# Editing an antibody against the Dok-7 PTB domain

The target was the IRS-type PTB domain of human Dok-7: RYALGEVHRFHVTVAPGTKLESGPATLHLCNDVLVLARDIPPAVTGQWKLSDLRRYGAVPSGFIFEGGTRCGYWAGVFFLSSAEGEQISFLFDCIVRGISPTKGPF

The starting antibody Fv, numbered sequentially along each chain, was: VH: QVQLQESGPGLVKPSQTLSLTCSFSGFSLSNPNTEIGWIRQPSGKGLEWLAHINGNGDTDYNPSLKSRLTISKDTSKNQVSLKITSVTAADTAVYFCAHSRSYPQYLKYWGQGTLVTVSS VL: DIQMTQSTSSLSASVGDRVTITCRASQSIFNILNWYQQKPGKAVKLLIYYASRLNSGVPSRFSGSGSGTDYTLTISSLQQEDFATYFCQQGFGSHFTFGQGTKLEIK

Folding the sequences together gives this model.
């Protein structure tokens, strides 16, 4: 499911109240595929294509994204608590726009 | 210096289509992270969100009004339009356009509003 | 859709008073809660975003707090120009929604 190339990982906490299991998790981004995996026990708990996200954005306490109707079962709005919300948002912007993430924002 | 200005017909007869235009400056609506939304306020009442459109052309509508609403943009003219079909007196309100981020949404810049009265 | 409730529709206060206005969401909105000020015949102004962040140019007497479903706007020392209607709005859900508004009047 993951490409073995460049993989970006972020430790997050999944907020309760969605179809995702709440608690500690790791967000994996490889190419245009976003995978959420709970840490204990390890398992994939959600998967999206970035091109199928309707919208996304950083907030001071984390990151929010919405899977549109093309996401099927994974449609809906999800909140990930993280200190790295801006870094996640920057990476999403880079991939969506086809820009290298090593160039930095701005 | 973001600015938004609504324009509309002022008076519309029942059953007709209400057309509104938001003209804006100081930002580009070709950016997928930006949106323009429409909000209305009947006299003495609260604010009701109607629709928004972002730089990618993705739209969303208030579910209770969705069958009557169409939002569109013309990026070359820096304009966003809203149409409301089959209007009734309940559509009498001040109509605002506002600029937001696509997510999370907060409406930082608002137009002054334009009054639309639905009357025979 | 997420319902926003401002249980108080009207509030009377005097210049210099400390005023609090409350807002409740029908589900957790993770601090994606904004406050707006509206005076008759004037454009709506953003005061507070993300529950507690002041928009540029907003006086420091305004503050916001809360989490989960319960949020407040506080004016620490009310000024003459603060008499207005205040709306909360959630920006978390797919369709953003407003509270009914709280009108702050001169006592």
């Amino acid at each position: 499911r993951y490409a073995l190339g460049e993989v970006h990982r972020f430790h997050v906490t999944v907020a309760p109240g969605t179809k995702l299991e709440s608690g500690p998790a790791t967000l994996h981004l490889c190419n245009d595929v976003l995978v959420l995996a709970r840490d204990i026990p390890p398992a994939v708990t959600g998967q999206w294509k970035l091109s199928d996200l309707r919208r996304y954005g950083a907030v001071p306490s984390g990151f929010i994204f919405e899977g549109g109707t093309r996401c099927g079962y994974w449609a809906g709005v999800f909140f990930l608590s993280s200190a790295e919300g801006e870094q996640i948002s920057f990476l999403f912007d880079c991939i969506v726009r086809g820009i290298s993430p090593t160039k930095g924002p701005f | 210096q973001v600015q938004l200005q609504e324009s509309g017909p002022g008076l519309v007869k029942p059953s007709q289509t209400l057309s509104l235009t938001c003209s804006f400056s100081g930002f580009s609506l070709s950016n997928p992270n930006t949106e323009i939304g429409w909000i209305r306020q009947p006299s003495g009442k609260g604010l009701e969100w109607l629709a928004h459109i972002n730089g990618n052309g993705d739209t969303d509508y208030n579910p209770s009004l969705k069958s009557r609403l169409t939002i569109s943009k013309d990026t070359s003219k820096n304009q966003v339009s809203l149409k409301i079909t089959s209007v009734t007196a309940a559509d009498t309100a001040v109509y605002f356009c506002a600029h937001s981020r696509s997510y999370p949404q907060y409406l930082k810049y608002w137009g002054q509003g334009t009054l639309v009265t639905v009357s025979s | 859709d997420i319902q926003m409730t401002q249980s108080t529709s009207s509030l009377s206060a005097s210049v210099g008073d400390r005023v609090t206005i409350t807002c409740r969401a029908s589900q957790s909105i993770f601090n994606i809660l904004n406050w707006y000020q509206q005076k008759p015949g004037k454009a709506v102004k953003l005061l507070i975003y993300y529950a507690s962040r002041l928009n540029s140019g907003v006086p420091s007497r305004f503050s916001g707090s809360g989490s989960g479903t319960d949020y407040t706007l506080t004016i620490s020392s009310l000024q003459q120009e603060d008499f207005a209607t205040y709306f909360c709005q959630q920006g978390f859900g797919s369709h953003f929604t407003f509270g009914q508004g709280t009108k702050l009047e001169i006592k």

All structures and binding effects here are computed predictions, and experiments might show something different.

## Heavy CDR3 and light CDR1

The first variant combined heavy Y106→G with light F30→Y. Heavy Y106 had no stable target contact, while light F30 rested against target A15 and F79. Computed binding went up sharply, making this the running best.

Light Y30 kept the contact with target F79 and hydrogen-bonded to the backbone of target G17. The antibody also shifted, and heavy N33 and N56 gained hydrogen bonds to the target backbone at Y56 and L53, respectively. Removing a bulky side chain may have allowed this repositioning, but neither edit was tested alone.

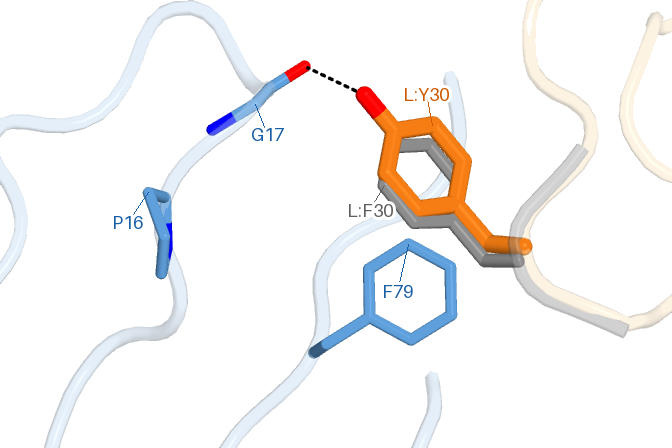
Light F30→Y near target P16, G17 and F79, with the old binder overlaid on the new pose, the old side chain gray, the new one orange and target residues blue. Dashes in these pictures mark polar contacts in a single prediction; the description keeps to bonds found in a majority of the models.

## The CDR2 loops and their neighbors

Heavy N56→F came with heavy S102→K. Heavy N56 had hydrogen-bonded to the backbone of target S51 and L53 and, through its own backbone, to target R70. Heavy S102 only grazed target Y56. The predicted effect was negative, and both edits were dropped.

The phenylalanine lay against target L50, S51 and V96, while the lysine brushed target S89 and D93. Nonpolar contact may have been a poor substitute for the asparagine's hydrogen bonds.

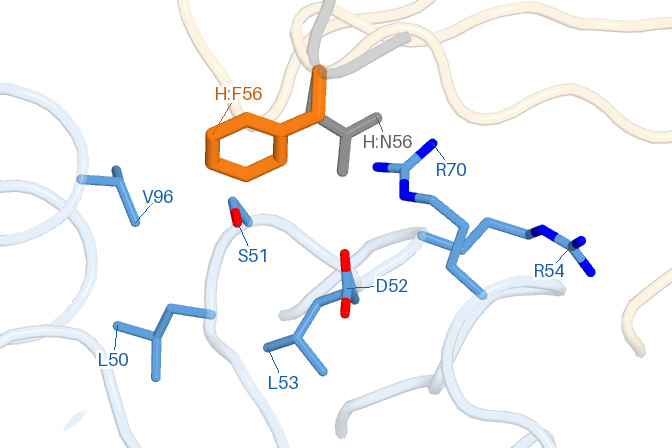
Heavy N56→F near target L50, S51, L53, R70 and V96.

Light Y50→I replaced a ring that touched target V59 and I64. Computed binding held about level, and the tyrosine stayed.

The isoleucine reached only target V59. As the pose shifted, target R54 traded its contacts with heavy E35 and H52 for a salt bridge to heavy D58, so gains and losses may have cancelled.

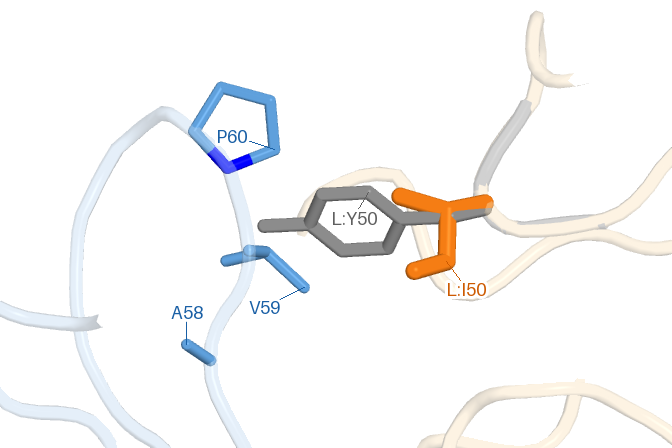
Light Y50→I near target A58, V59 and P60, with the old binder overlaid on the new pose.

## Light CDR3 at target R54 and R55

Light F96→E changed a residue lying against target R54 and R55. The predicted effect was slightly positive, and the edit joined the running best.

The glutamate formed salt bridges with both arginines, whose positive charge probably suited a carboxylate better than a ring. Heavy Y103 lost hydrogen bonds to target R55 and E66, which may have limited the gain.

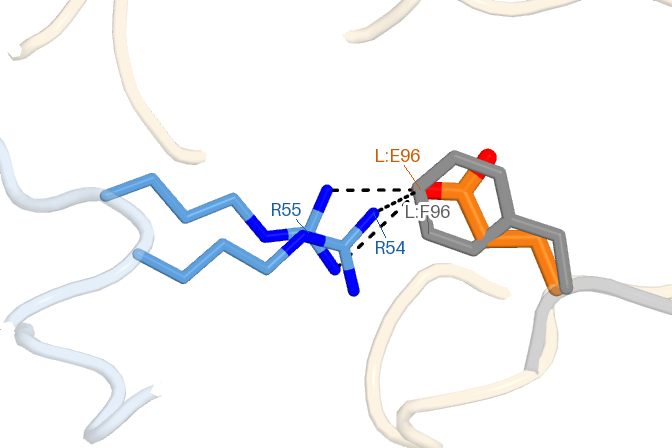
Light F96→E beside target R54 and R55.

## The loops around the arginine pair

Next, heavy N56→H was paired with light Y30→Q. The asparagine had hydrogen-bonded to target S51, L53 and R70, and the tyrosine had touched target G17 and F79. Computed binding went down, so neither edit was kept.

The histidine touched target S51 and retained its backbone bond to target R70, but the side-chain hydrogen bonds were gone. The glutamine contacted only target F79. Either loss could have contributed.

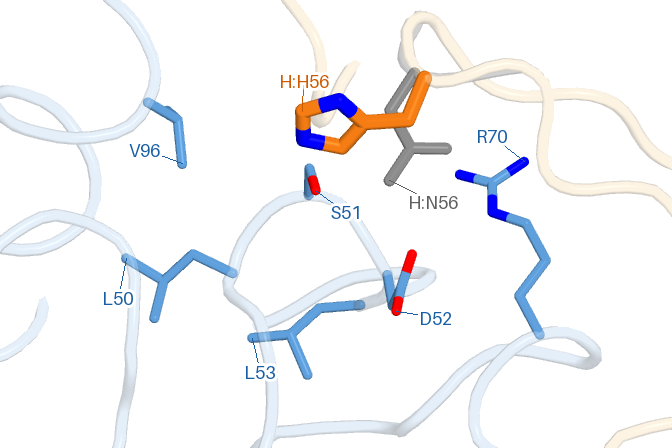
Heavy N56→H near target S51, L53 and R70.

Heavy P104→K replaced a proline nestled against target V59. The predicted effect was strongly negative, and the proline remained.

The lysine made only glancing contact with target A58, V59 and E86, and neighboring heavy Y103 lost its backbone pairing with target Y56. Proline's rigid ring probably both suited the nonpolar valine and held the loop in shape.

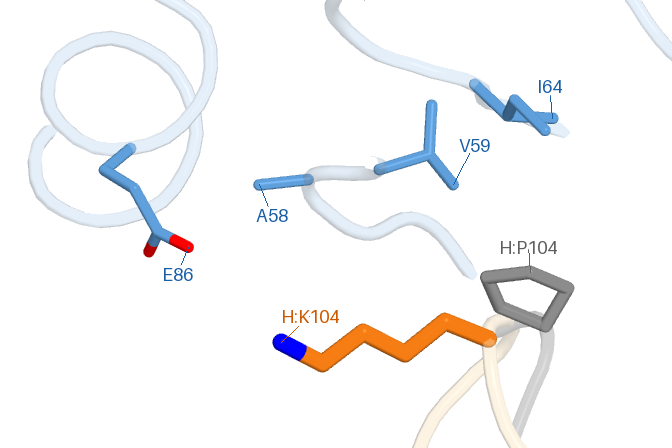
Heavy P104→K near target A58, V59, I64 and E86.

Another variant combined heavy N56→H with light Y50→I. The asparagine had bonded to target S51, L53 and R70, while the tyrosine had covered target V59 and I64. Computed binding went down steeply, and the pair was discarded.

In a shifted pose, the histidine had no lasting target contact and the isoleucine touched target V59 and P60. Since the light edit alone had been neutral in an earlier background, the histidine, or the combination, was the likelier cause.

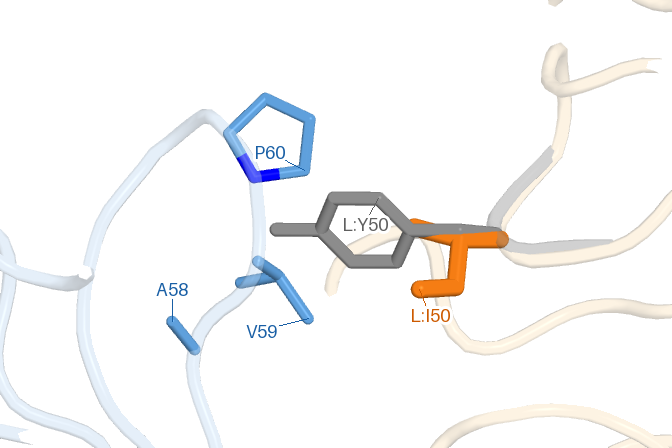
Light Y50→I near target A58, V59 and P60, with the old binder superimposed on the new pose.

## Heavy CDR1 near target V96

Heavy N31→S and P32→G were made together. The asparagine had skimmed target R97, and the proline had leaned on target V96. Computed binding went up slightly, and both edits entered the running best.

The new residues made only faint contacts. Nearby, however, heavy N33 gained a backbone-to-backbone hydrogen bond with target R54 and contact with target R55, while heavy N54 settled against target R54. Smaller residues and added flexibility may have let the loop fit the target strand more closely.

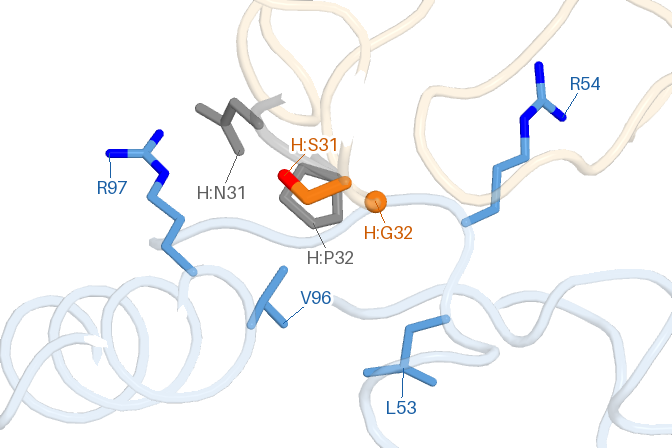
Heavy N31→S and P32→G near target L53, R54, V96 and R97.

## The surface around target I64, V77 and F79

Heavy Y103→L altered a residue that lay across target R55, Y56, I64 and V77 and paired its backbone with target Y56 and G57. The predicted effect was neutral, leaving the running best unchanged.

Leucine touched the same side chains and kept the backbone bond to target Y56. Nonpolar bulk therefore seemed sufficient without an aromatic ring.

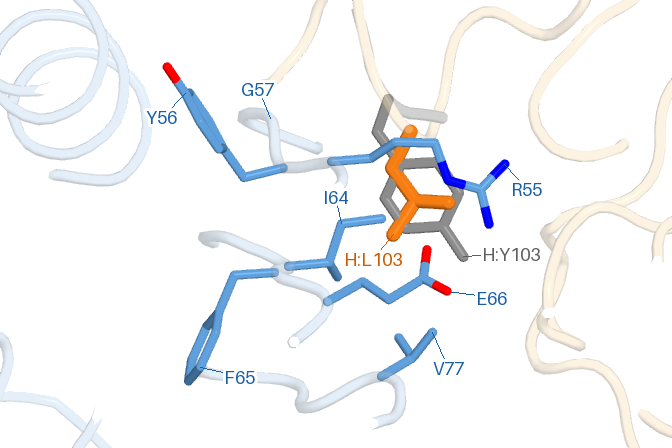
Heavy Y103→L among target R55, Y56, G57, I64 and V77.

Light Y30→N shortened a side chain that now rested only on target F79. Computed binding scarcely moved, and the edit was not adopted.

The asparagine still reached target F79, suggesting that this position did not need a large ring.

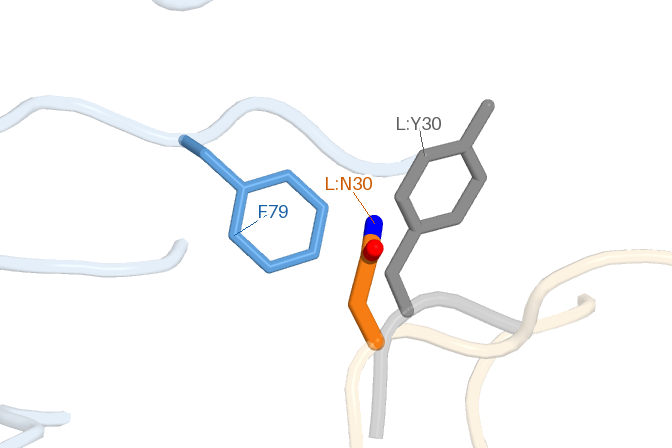
Light Y30→N beside target F79.

## Around target R54, R55 and R70

Light E96→W replaced the glutamate that bridged target R54 and R55. The predicted effect was negative, so the glutamate was retained.

Tryptophan found no stable contact, and target R54 exchanged heavy E35 and H52 for heavy D58 and D60 as partners. Glutamate had now outperformed both aromatic residues tried here, pointing to charge as the useful property.

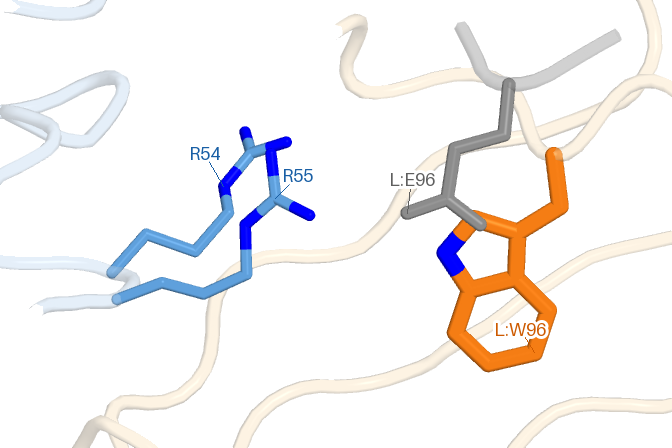
Light E96→W beside target R54 and R55.

Heavy D58→W was accompanied by heavy T59→Y. The aspartate had hydrogen-bonded to target T69 and formed a salt bridge with target R70, while the threonine just reached target T69. Computed binding went down, and both edits were set aside.

The tryptophan spread over target D52, G68, T69 and R70 and bonded to the backbone of target S51. The tyrosine hardly engaged the target. Broader contact apparently did not make up for the lost charge pairing.

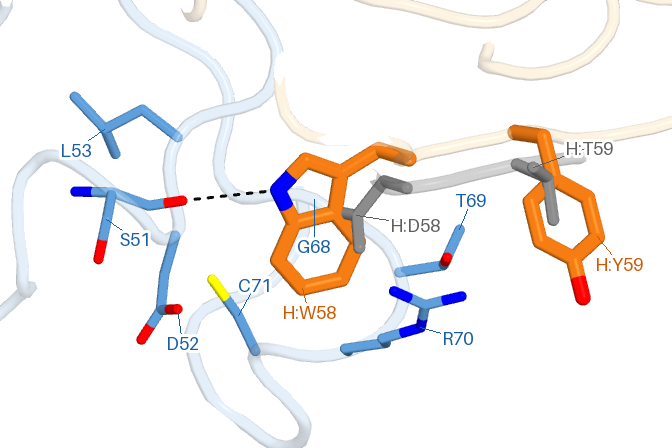
Heavy D58→W and T59→Y near target S51, D52, G68, T69 and R70.

Heavy D58→N was then tried with heavy Y103→K. The aspartate had held target T69 and R70, and the tyrosine had contacted target R55, Y56, G57, I64 and V77. The predicted effect was negative by a wide margin, and the running best stood.

The asparagine hydrogen-bonded to target S51, L53 and R70 but could not form a salt bridge. The lysine kept much of the tyrosine's contact and bridged to target E66, yet placed its positive charge close to target R55. Repulsion, a charge on a nonpolar patch and the missing aspartate could all have contributed.

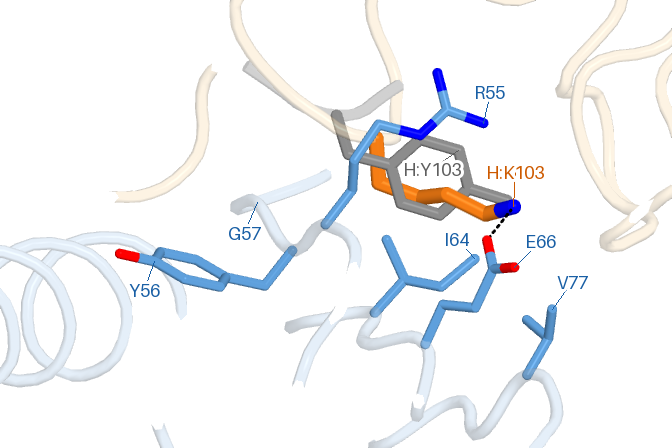
Heavy Y103→K among target R55, Y56, I64, E66 and V77.

## Heavy CDR2 and the light-chain aromatics

Heavy N56→L and light Y50→W replaced, respectively, the hydrogen-bond partner of target S51, L53 and R70 and the ring over target V59 and I64. Computed binding went down a little, and neither edit was carried forward.

Leucine touched target S51 and V96 and kept its backbone bond to target R70, while tryptophan contacted only target V59. Every replacement of heavy N56 had lost the bonds to the target backbone, a plausible shared cost, although none was tested alone.

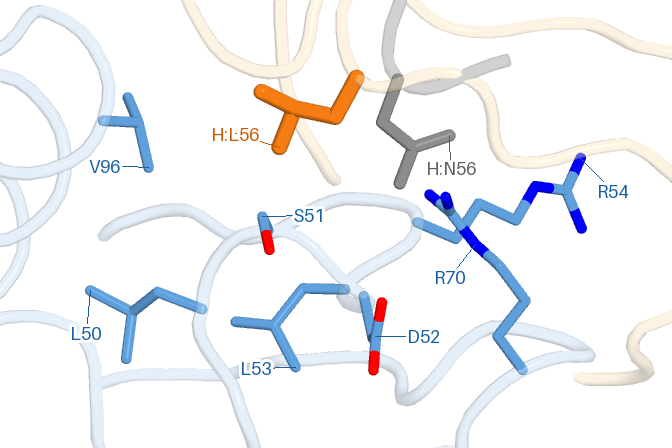
Heavy N56→L near target S51, L53, R70 and V96.

Heavy G57→Y was combined with light F92→Y. The glycine had been in marginal contact with target R70, and the phenylalanine had sat against target V77 and F79. Computed binding was essentially unchanged, and the edits were left out.

Heavy Y57 bonded to target R70 through its backbone, and light Y92 kept the original ring's contacts. Neither new side chain appeared to add much.

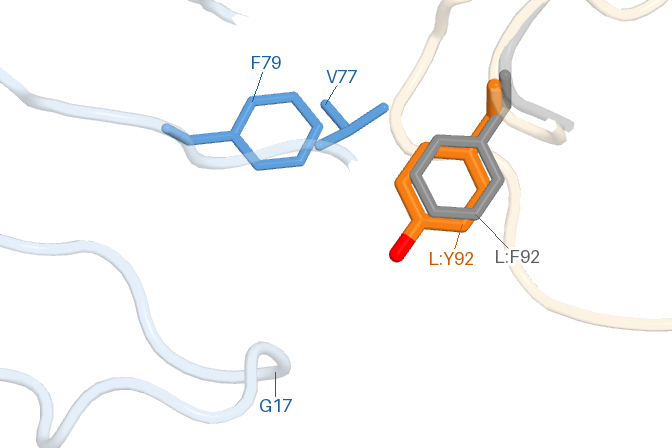
Light F92→Y near target G17, V77 and F79.

## The whole interface

The best design overall carried heavy N31→S, P32→G and Y106→G with light F30→Y and F96→E. Its computed binding was far above that of the start, and its interface was modelled with confidence.

Its sequence was: VH: QVQLQESGPGLVKPSQTLSLTCSFSGFSLSSGNTEIGWIRQPSGKGLEWLAHINGNGDTDYNPSLKSRLTISKDTSKNQVSLKITSVTAADTAVYFCAHSRSYPQGLKYWGQGTLVTVSS VL: DIQMTQSTSSLSASVGDRVTITCRASQSIYNILNWYQQKPGKAVKLLIYYASRLNSGVPSRFSGSGSGTDYTLTISSLQQEDFATYFCQQGFGSHETFGQGTKLEIK

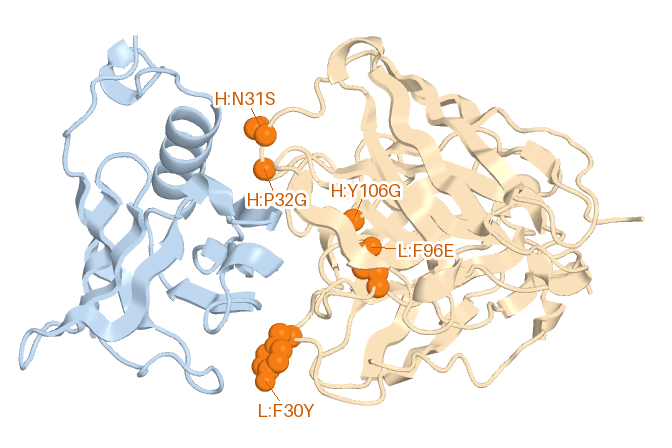
The final complex, with the target pale blue, the binder pale orange and side chains that differ from the start as orange spheres.

The predictions favored acidic side chains facing the target's arginines: light E96 at target R54 and R55, heavy E35 at target R54, and heavy D58 at target R70. They also favored small polar residues bonding to the target backbone, as heavy N33, N54 and N56 did, along with small residues at heavy 31, 32 and 106, though these were changed only in pairs.

On the nonpolar surface, the preferred design placed heavy P104 against target V59, an uncharged bulky residue at heavy 103 over target I64 and V77, and a ring at light 92 against target V77 and F79. Light 30 and 50 tolerated some variation. The predictions argued against lysine at heavy 104 and aromatics at light 96 and, less directly through paired edits, against lysine at heavy 103 or replacing heavy N56 or D58.